# Side chains of a minibinder for thioredoxin H2-2

The target is thioredoxin H2-2 from Liliopsida.

Target sequence: MGSFFSTMFTPPPAADDGGDSRVVAVHSTATWDEQWGAHKSNPNKLIVIDFSATWCGPCRFIEPAFKDMAGRFADAVFFKIDVDELSEVARQWKVEAMPTFVLIKGGKEVSRVVGAKKDELERKVNMFISSSSS

Starting minibinder: NEIERLEEFIKLVEEGKATLEEMLIQQSKYSIEDDREFAEKFPGPNGGEYPPDISDEELKKRIYKFLKFKLKKLKSQ

Structure prediction before any mutation:
């Protein structure tokens, strides 16, 4: 999956393939639709989406914390979506600034965090994982 | 107002009183289009992308440049 610029630039999110972390990078609308369908089969599972771009400094900064949360919160699914690669999905979720983290449960958005606010993000993940178990 | 608040934050950055996290949060207040325009206009050595091994100090320098770019843009409106 080389890009047109593979010899000069770090590839965009394709290099974060989820094989070395529990973050699932979504590169196509077909894959997104499959993952959304899987969510409907298990709607009590929390989904956390990181909407980002390779040229976004705050996104790069919070990425290690996001990967760490994905490893620690095994009961949730952590997705990463590049807003240039999947612009229609980003528009659908009304992403206007980056990074934006959308938390989804029961087929709907239950919360979001705008900005590289790692403590707030972790607090909200804890909150919505817990509410599903009660 | 927005210009005054950004000027005050930039002053804190110049005085060394802002943390990297505070600077990143400040940048995140602005739109995707502001970020994209900055990356296109000031691509740096990595074509506008942020390498994974960028130092905190280099990241601070680039954020500072973004904040100055945004301030200039706000003042020209």

All structures and binding changes here come from computer prediction, not laboratory measurement.

## Around the target's Trp55 and Glu96

Q: In round 1, binder Tyr50 lies against the target's Trp55, Cys56, Gly57 and Arg60, and its backbone hydrogen-bonds to Thr54 and Arg60. Is binding enhanced by p.Tyr50Ile?

A: Yes, predicted binding is greatly enhanced. Ile50 keeps both backbone bonds but leaves Cys56, while binder Ile32 leaves Trp55. A compact hydrophobic side chain probably fits better than a ring. This variant becomes the parent sequence, the best design so far, on which the next replacement is made and judged.

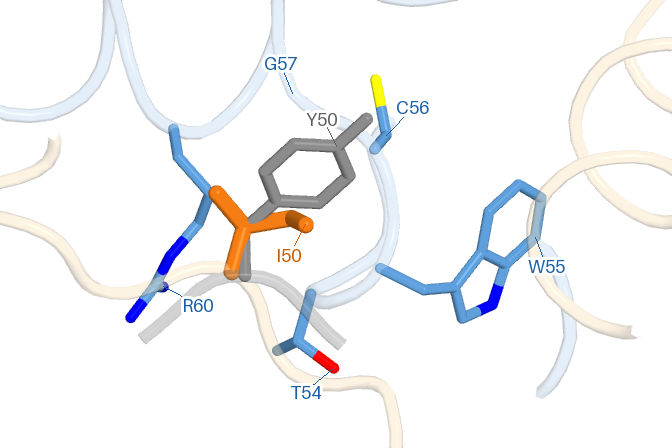
The p.Tyr50Ile replacement, with the old side chain gray, the new one orange, and target Thr54, Trp55, Cys56, Gly57 and Arg60 blue. In every panel, a dashed line is a polar contact in that particular model; only those that persist from model to model count as bonds in the text.

Q: Binder Ser31 only grazes target Glu96. Does p.Ser31Trp give the target a stronger partner than the parent sequence?

A: No, a much weaker one is predicted. No reliable bound arrangement emerges, perhaps because the bulky indole has no room.

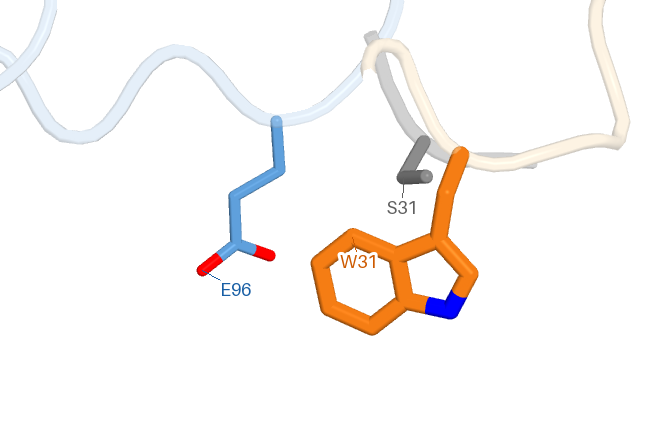
The p.Ser31Trp replacement beside target Glu96.

Q: Binder Arg36 rests on target Trp55 and forms a salt bridge with Asp84. What happens to binding with p.Arg36Tyr?

A: Modelled binding gets far weaker. Tyr36 touches both residues and hydrogen-bonds to Asp84, but binder Ile32 loses target Val95 and Ala97. A neutral hydrogen bond seems a poor substitute for the charge pair.

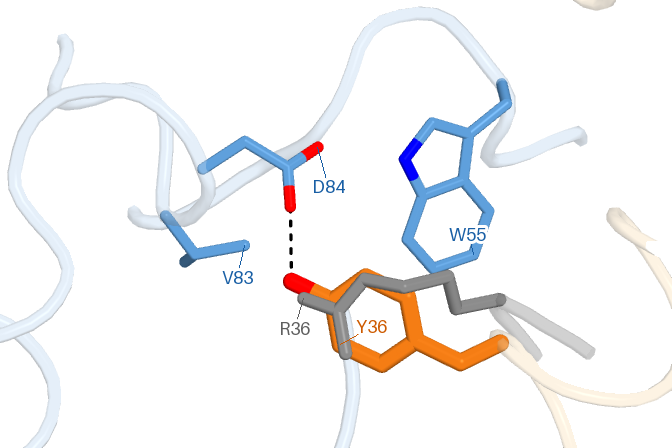
The p.Arg36Tyr replacement with target Trp55, Val83 and Asp84.

Q: Binder Arg62 has only marginal contact with target Trp55. Suppose p.Arg62Met is present: is this a poorer binder?

A: Yes, it is predicted to be poorer. Met62 makes no consistent target contact, and the contacts do not explain the decline.

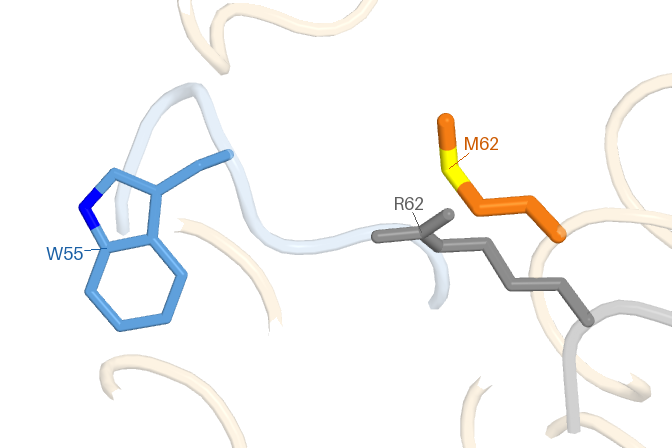
The p.Arg62Met replacement with target Trp55.

## The target's Phe61 helix and nearby loops

Q: Binder Asp56 just brushes target Phe61. Would you expect p.Asp56Leu to help the binder engage?

A: Yes, it is expected to help. Leu56 settles against Phe61, and binder Leu24 gains contact with target Ala116. A hydrocarbon side chain plausibly suits the aromatic ring better than a carboxylate does. Leu56 joins Ile50 in the parent sequence.

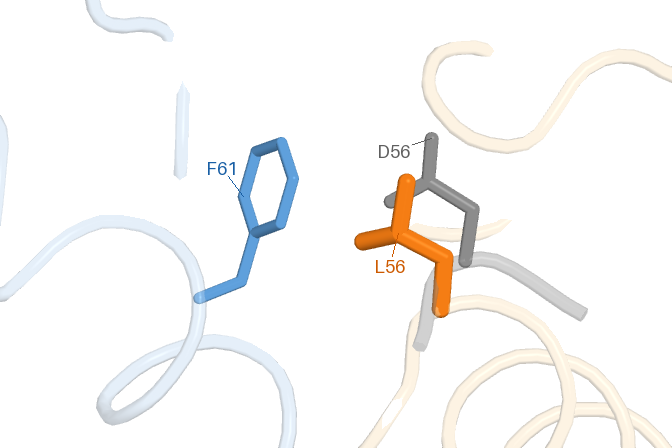
The p.Asp56Leu replacement beside target Phe61.

Q: Binder Ala39 sits against target Trp55. Is binding enhanced by p.Ala39Leu?

A: No, computed binding is sharply diminished. Leu39 still meets Trp55, and binder Ser28 gains a hydrogen bond to the backbone of target Met98, but binder Leu24 loses target Ala116. The extra bulk may shift how the binder sits.

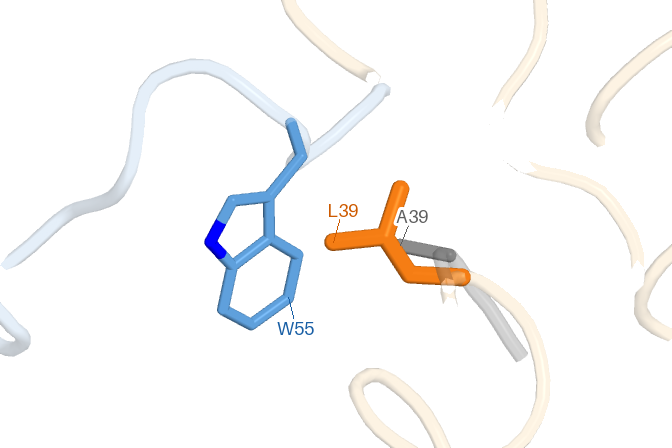
The p.Ala39Leu replacement beside target Trp55.

Q: Binder Ser28 skims the target's Ala97, Met98, Val114 and Gly115. Does p.Ser28Thr make a stronger partner?

A: No, the prediction is a weaker one. Thr28 presses against Val114 and Gly115, while binder Leu24 loses target Ala116. The added methyl may crowd this close approach to the target's loops.

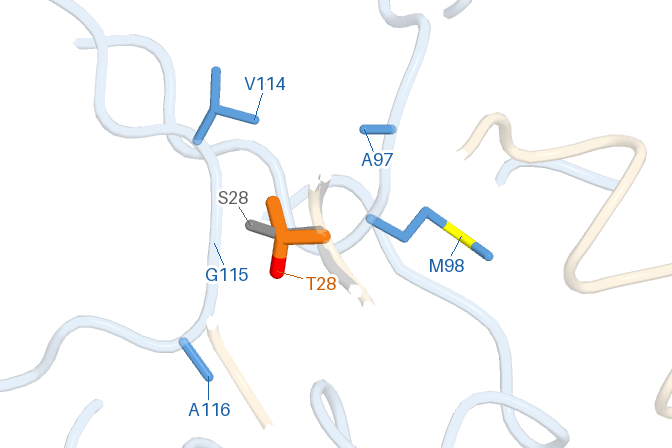
The p.Ser28Thr replacement among target Ala97, Met98, Val114, Gly115 and Ala116.

Q: Pro52, in a binder loop, leans on target Arg60. What happens if we go with p.Pro52Asp?

A: Predicted binding gets weaker. Asp52 forms a salt bridge with Arg60, but binder Leu24 again loses target Ala116. Proline's rigidity may be worth more to this loop than a new charge pair.

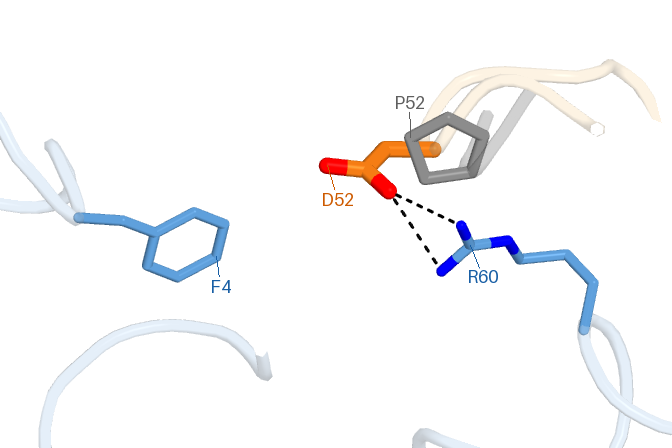
The p.Pro52Asp replacement with target Phe4 and Arg60.

## The binder helix and loop facing target Trp55

Q: Binder Ile50 touches target Trp55, Gly57 and Arg60, with backbone hydrogen bonds to Thr54 and Arg60. Suppose round 9 introduces p.Ile50Asn: does the binder become poorer?

A: Yes, far poorer, as modelled. Asn50 keeps both backbone bonds but trades packing against Trp55 for a hydrogen bond to its backbone. That bond probably cannot repay the loss of nonpolar contact.

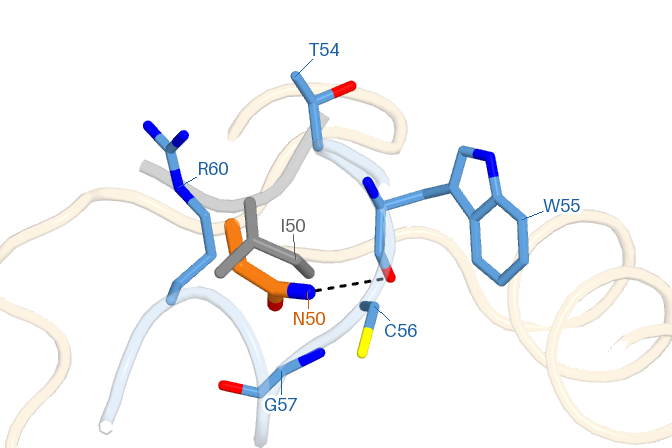
The p.Ile50Asn replacement with target Thr54, Trp55, Cys56, Gly57 and Arg60.

Q: Binder Ala39 offers its methyl group to target Trp55. Would you expect p.Ala39Val to help engagement?

A: No, it is predicted to hinder it. Val39 retains the Trp55 contact, while binder Leu24 loses target Ala116. The penalty is milder than leucine's, and together they suggest that space here is tight.

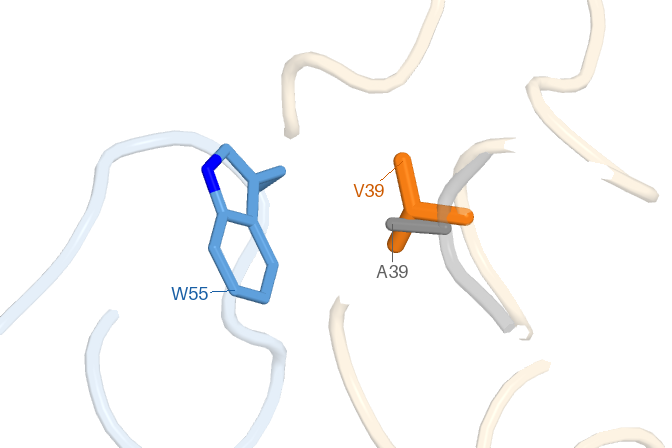
The p.Ala39Val replacement beside target Trp55.

Q: Binder Arg36 pairs with target Asp84 and lies along Trp55. Is binding enhanced by p.Arg36Gly?

A: No, predicted binding is greatly diminished, and the binder cannot be placed with confidence. Glycine removes the side chain behind both interactions and may also loosen the helix.

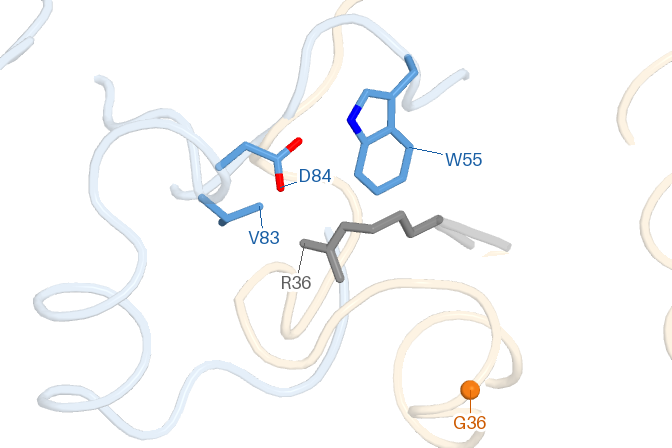
The p.Arg36Gly variant laid onto the earlier design's pose, with target Trp55, Val83 and Asp84.

Q: Binder Asp35, on the same helix, also contacts target Trp55. Does p.Asp35His give the target a stronger partner?

A: No, a far weaker one is computed. His35 stays against Trp55, but contacts shift elsewhere: binder Ile54 and Leu59 gain target Phe61 and Pro58, respectively, as binder Leu24 and Gln27 lose them. The larger ring may tilt the binder.

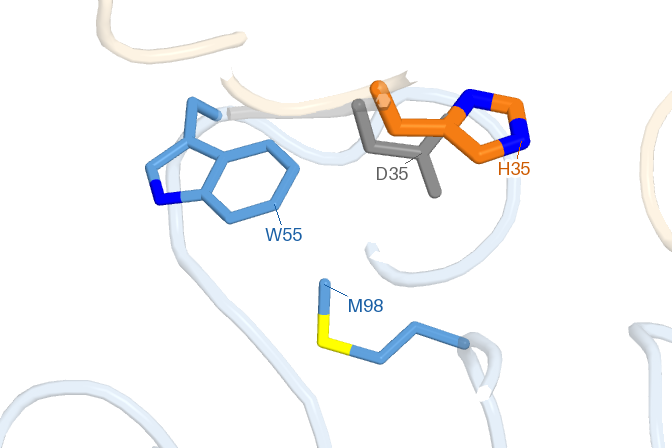
The p.Asp35His replacement with target Trp55 and Met98.

Q: Binder Ile50 nestles among target Trp55, Gly57 and Arg60. What happens to binding with p.Ile50Phe?

A: It gets much weaker in the prediction. Phe50 keeps the backbone bonds and adds target Cys56, reproducing tyrosine's contacts. This points to the ring, more than tyrosine's hydroxyl, as the likely difficulty.

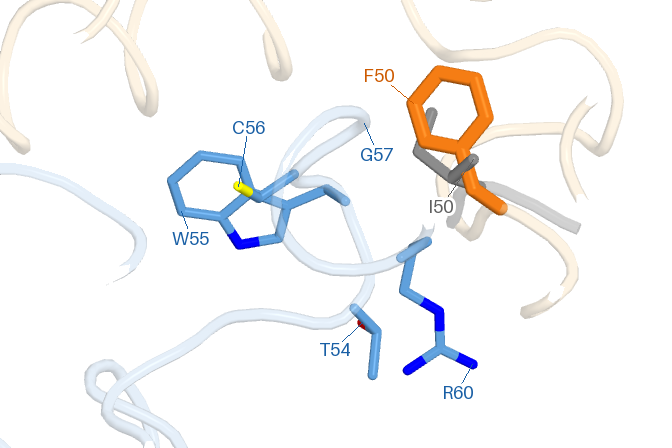
The p.Ile50Phe replacement with target Thr54, Trp55, Cys56, Gly57 and Arg60.

## The target's Pro58 patch and the binder's loops

Q: Binder Leu24 reaches from its helix to target Pro58, Phe61 and Ala116. Suppose p.Leu24Ala is present: is this a poorer binder?

A: No, a far better one is predicted. Ala24 keeps Pro58 and Phe61. Binder Ser28 now meets target Gly115 and hydrogen-bonds to the Ala116 backbone, and binder Glu21 gains target Phe61 as binder Leu56 loses it. The smaller side chain may let the helix sit closer. Ala24 enters the parent sequence.

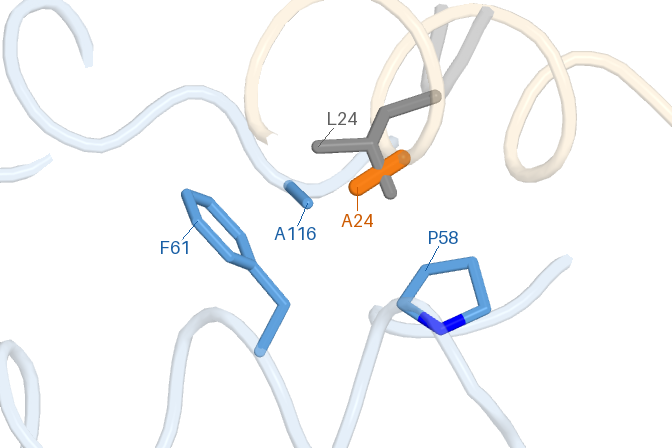
The p.Leu24Ala replacement with target Pro58, Phe61 and Ala116.

Q: Gly48, in a binder loop, lightly touches target Thr54 and Trp55. Would you expect p.Gly48Tyr to help engagement?

A: No, modelled engagement seems unaffected. Tyr48 lies against Trp55 and hydrogen-bonds to it, but these added contacts bring no clear benefit, so the parent sequence stays as it is.

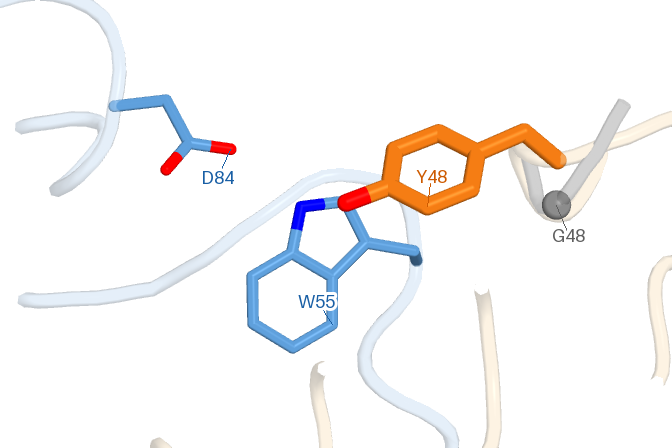
The p.Gly48Tyr replacement with target Trp55 and Asp84.

Q: Binder Tyr30, in another loop, hardly reaches target Ala97. Is binding enhanced by p.Tyr30Phe?

A: No, predicted binding is essentially unaltered. Phe30 is just as peripheral, suggesting that the hydroxyl matters little. Tyr30 stays.

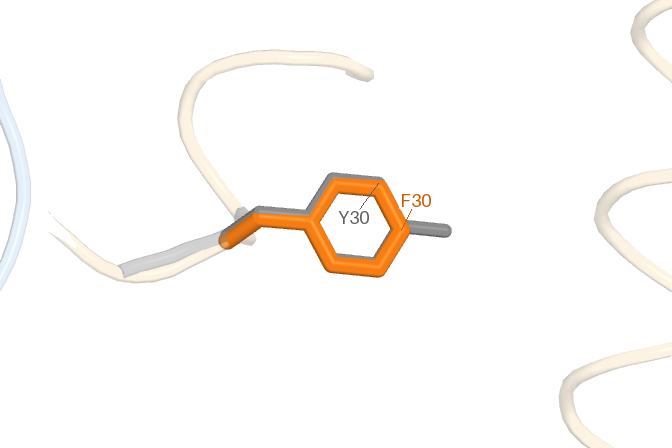
The p.Tyr30Phe replacement, with no target residue near enough to draw.

Q: Binder Ile50 now contacts target Trp55, Cys56 and Arg60, keeping its backbone bonds to Thr54 and Arg60. Does p.Ile50Asp make a stronger partner in this round?

A: No, a weaker one is predicted. Asp50 only grazes Arg60, which instead hydrogen-bonds to the backbone of binder Pro51. The carboxylate probably suits this largely nonpolar spot poorly.

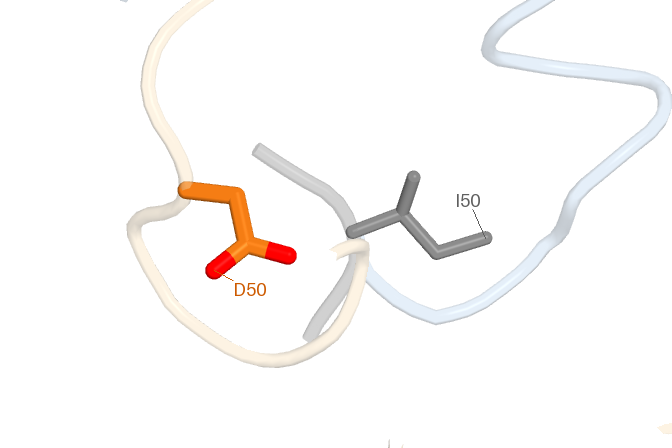
The p.Ile50Asp replacement, with the old binder laid onto the new pose and no target residue near enough to draw.

## The whole interface

The best design carries p.Leu24Ala, p.Tyr50Ile and p.Asp56Leu. It is predicted to bind far better than the start, with a confidently modelled interface.

Final sequence: NEIERLEEFIKLVEEGKATLEEMAIQQSKYSIEDDREFAEKFPGPNGGEIPPDISLEELKKRIYKFLKFKLKKLKSQ

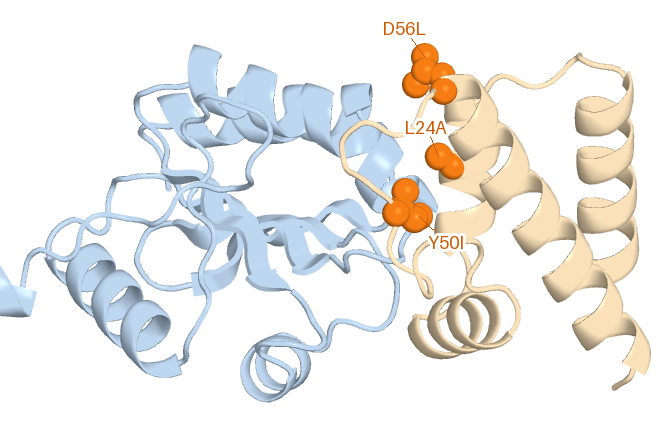
The final complex, with the target pale blue, the binder pale orange and side chains that differ from the start as orange spheres.

Around target Trp55, the predictions favor binder Asp35, a small Ala39, and Arg36, which also pairs with target Asp84. Binder position 50 does best with compact, hydrophobic isoleucine, its backbone bonded to target Thr54 and Arg60.

At target Pro58 and Phe61, they favor alanine over leucine at binder position 24, with Ser28 reaching the target's Gly115 and Ala116. Leucine is preferred to aspartate at binder position 56, although its Phe61 contact does not persist. Binder Leu20 and Leu59 also cover target Phe61, and binder Ile32 lies along target Val95 to Met98, but no round varies them.

The predictions argue against enlarging binder positions 28, 31, 35 or 39, placing aromatic or polar residues at 50, and giving up Arg36, Pro52 or Arg62. An added hydrogen bond or salt bridge does not by itself improve predicted binding: the fit of the whole interface appears to matter more.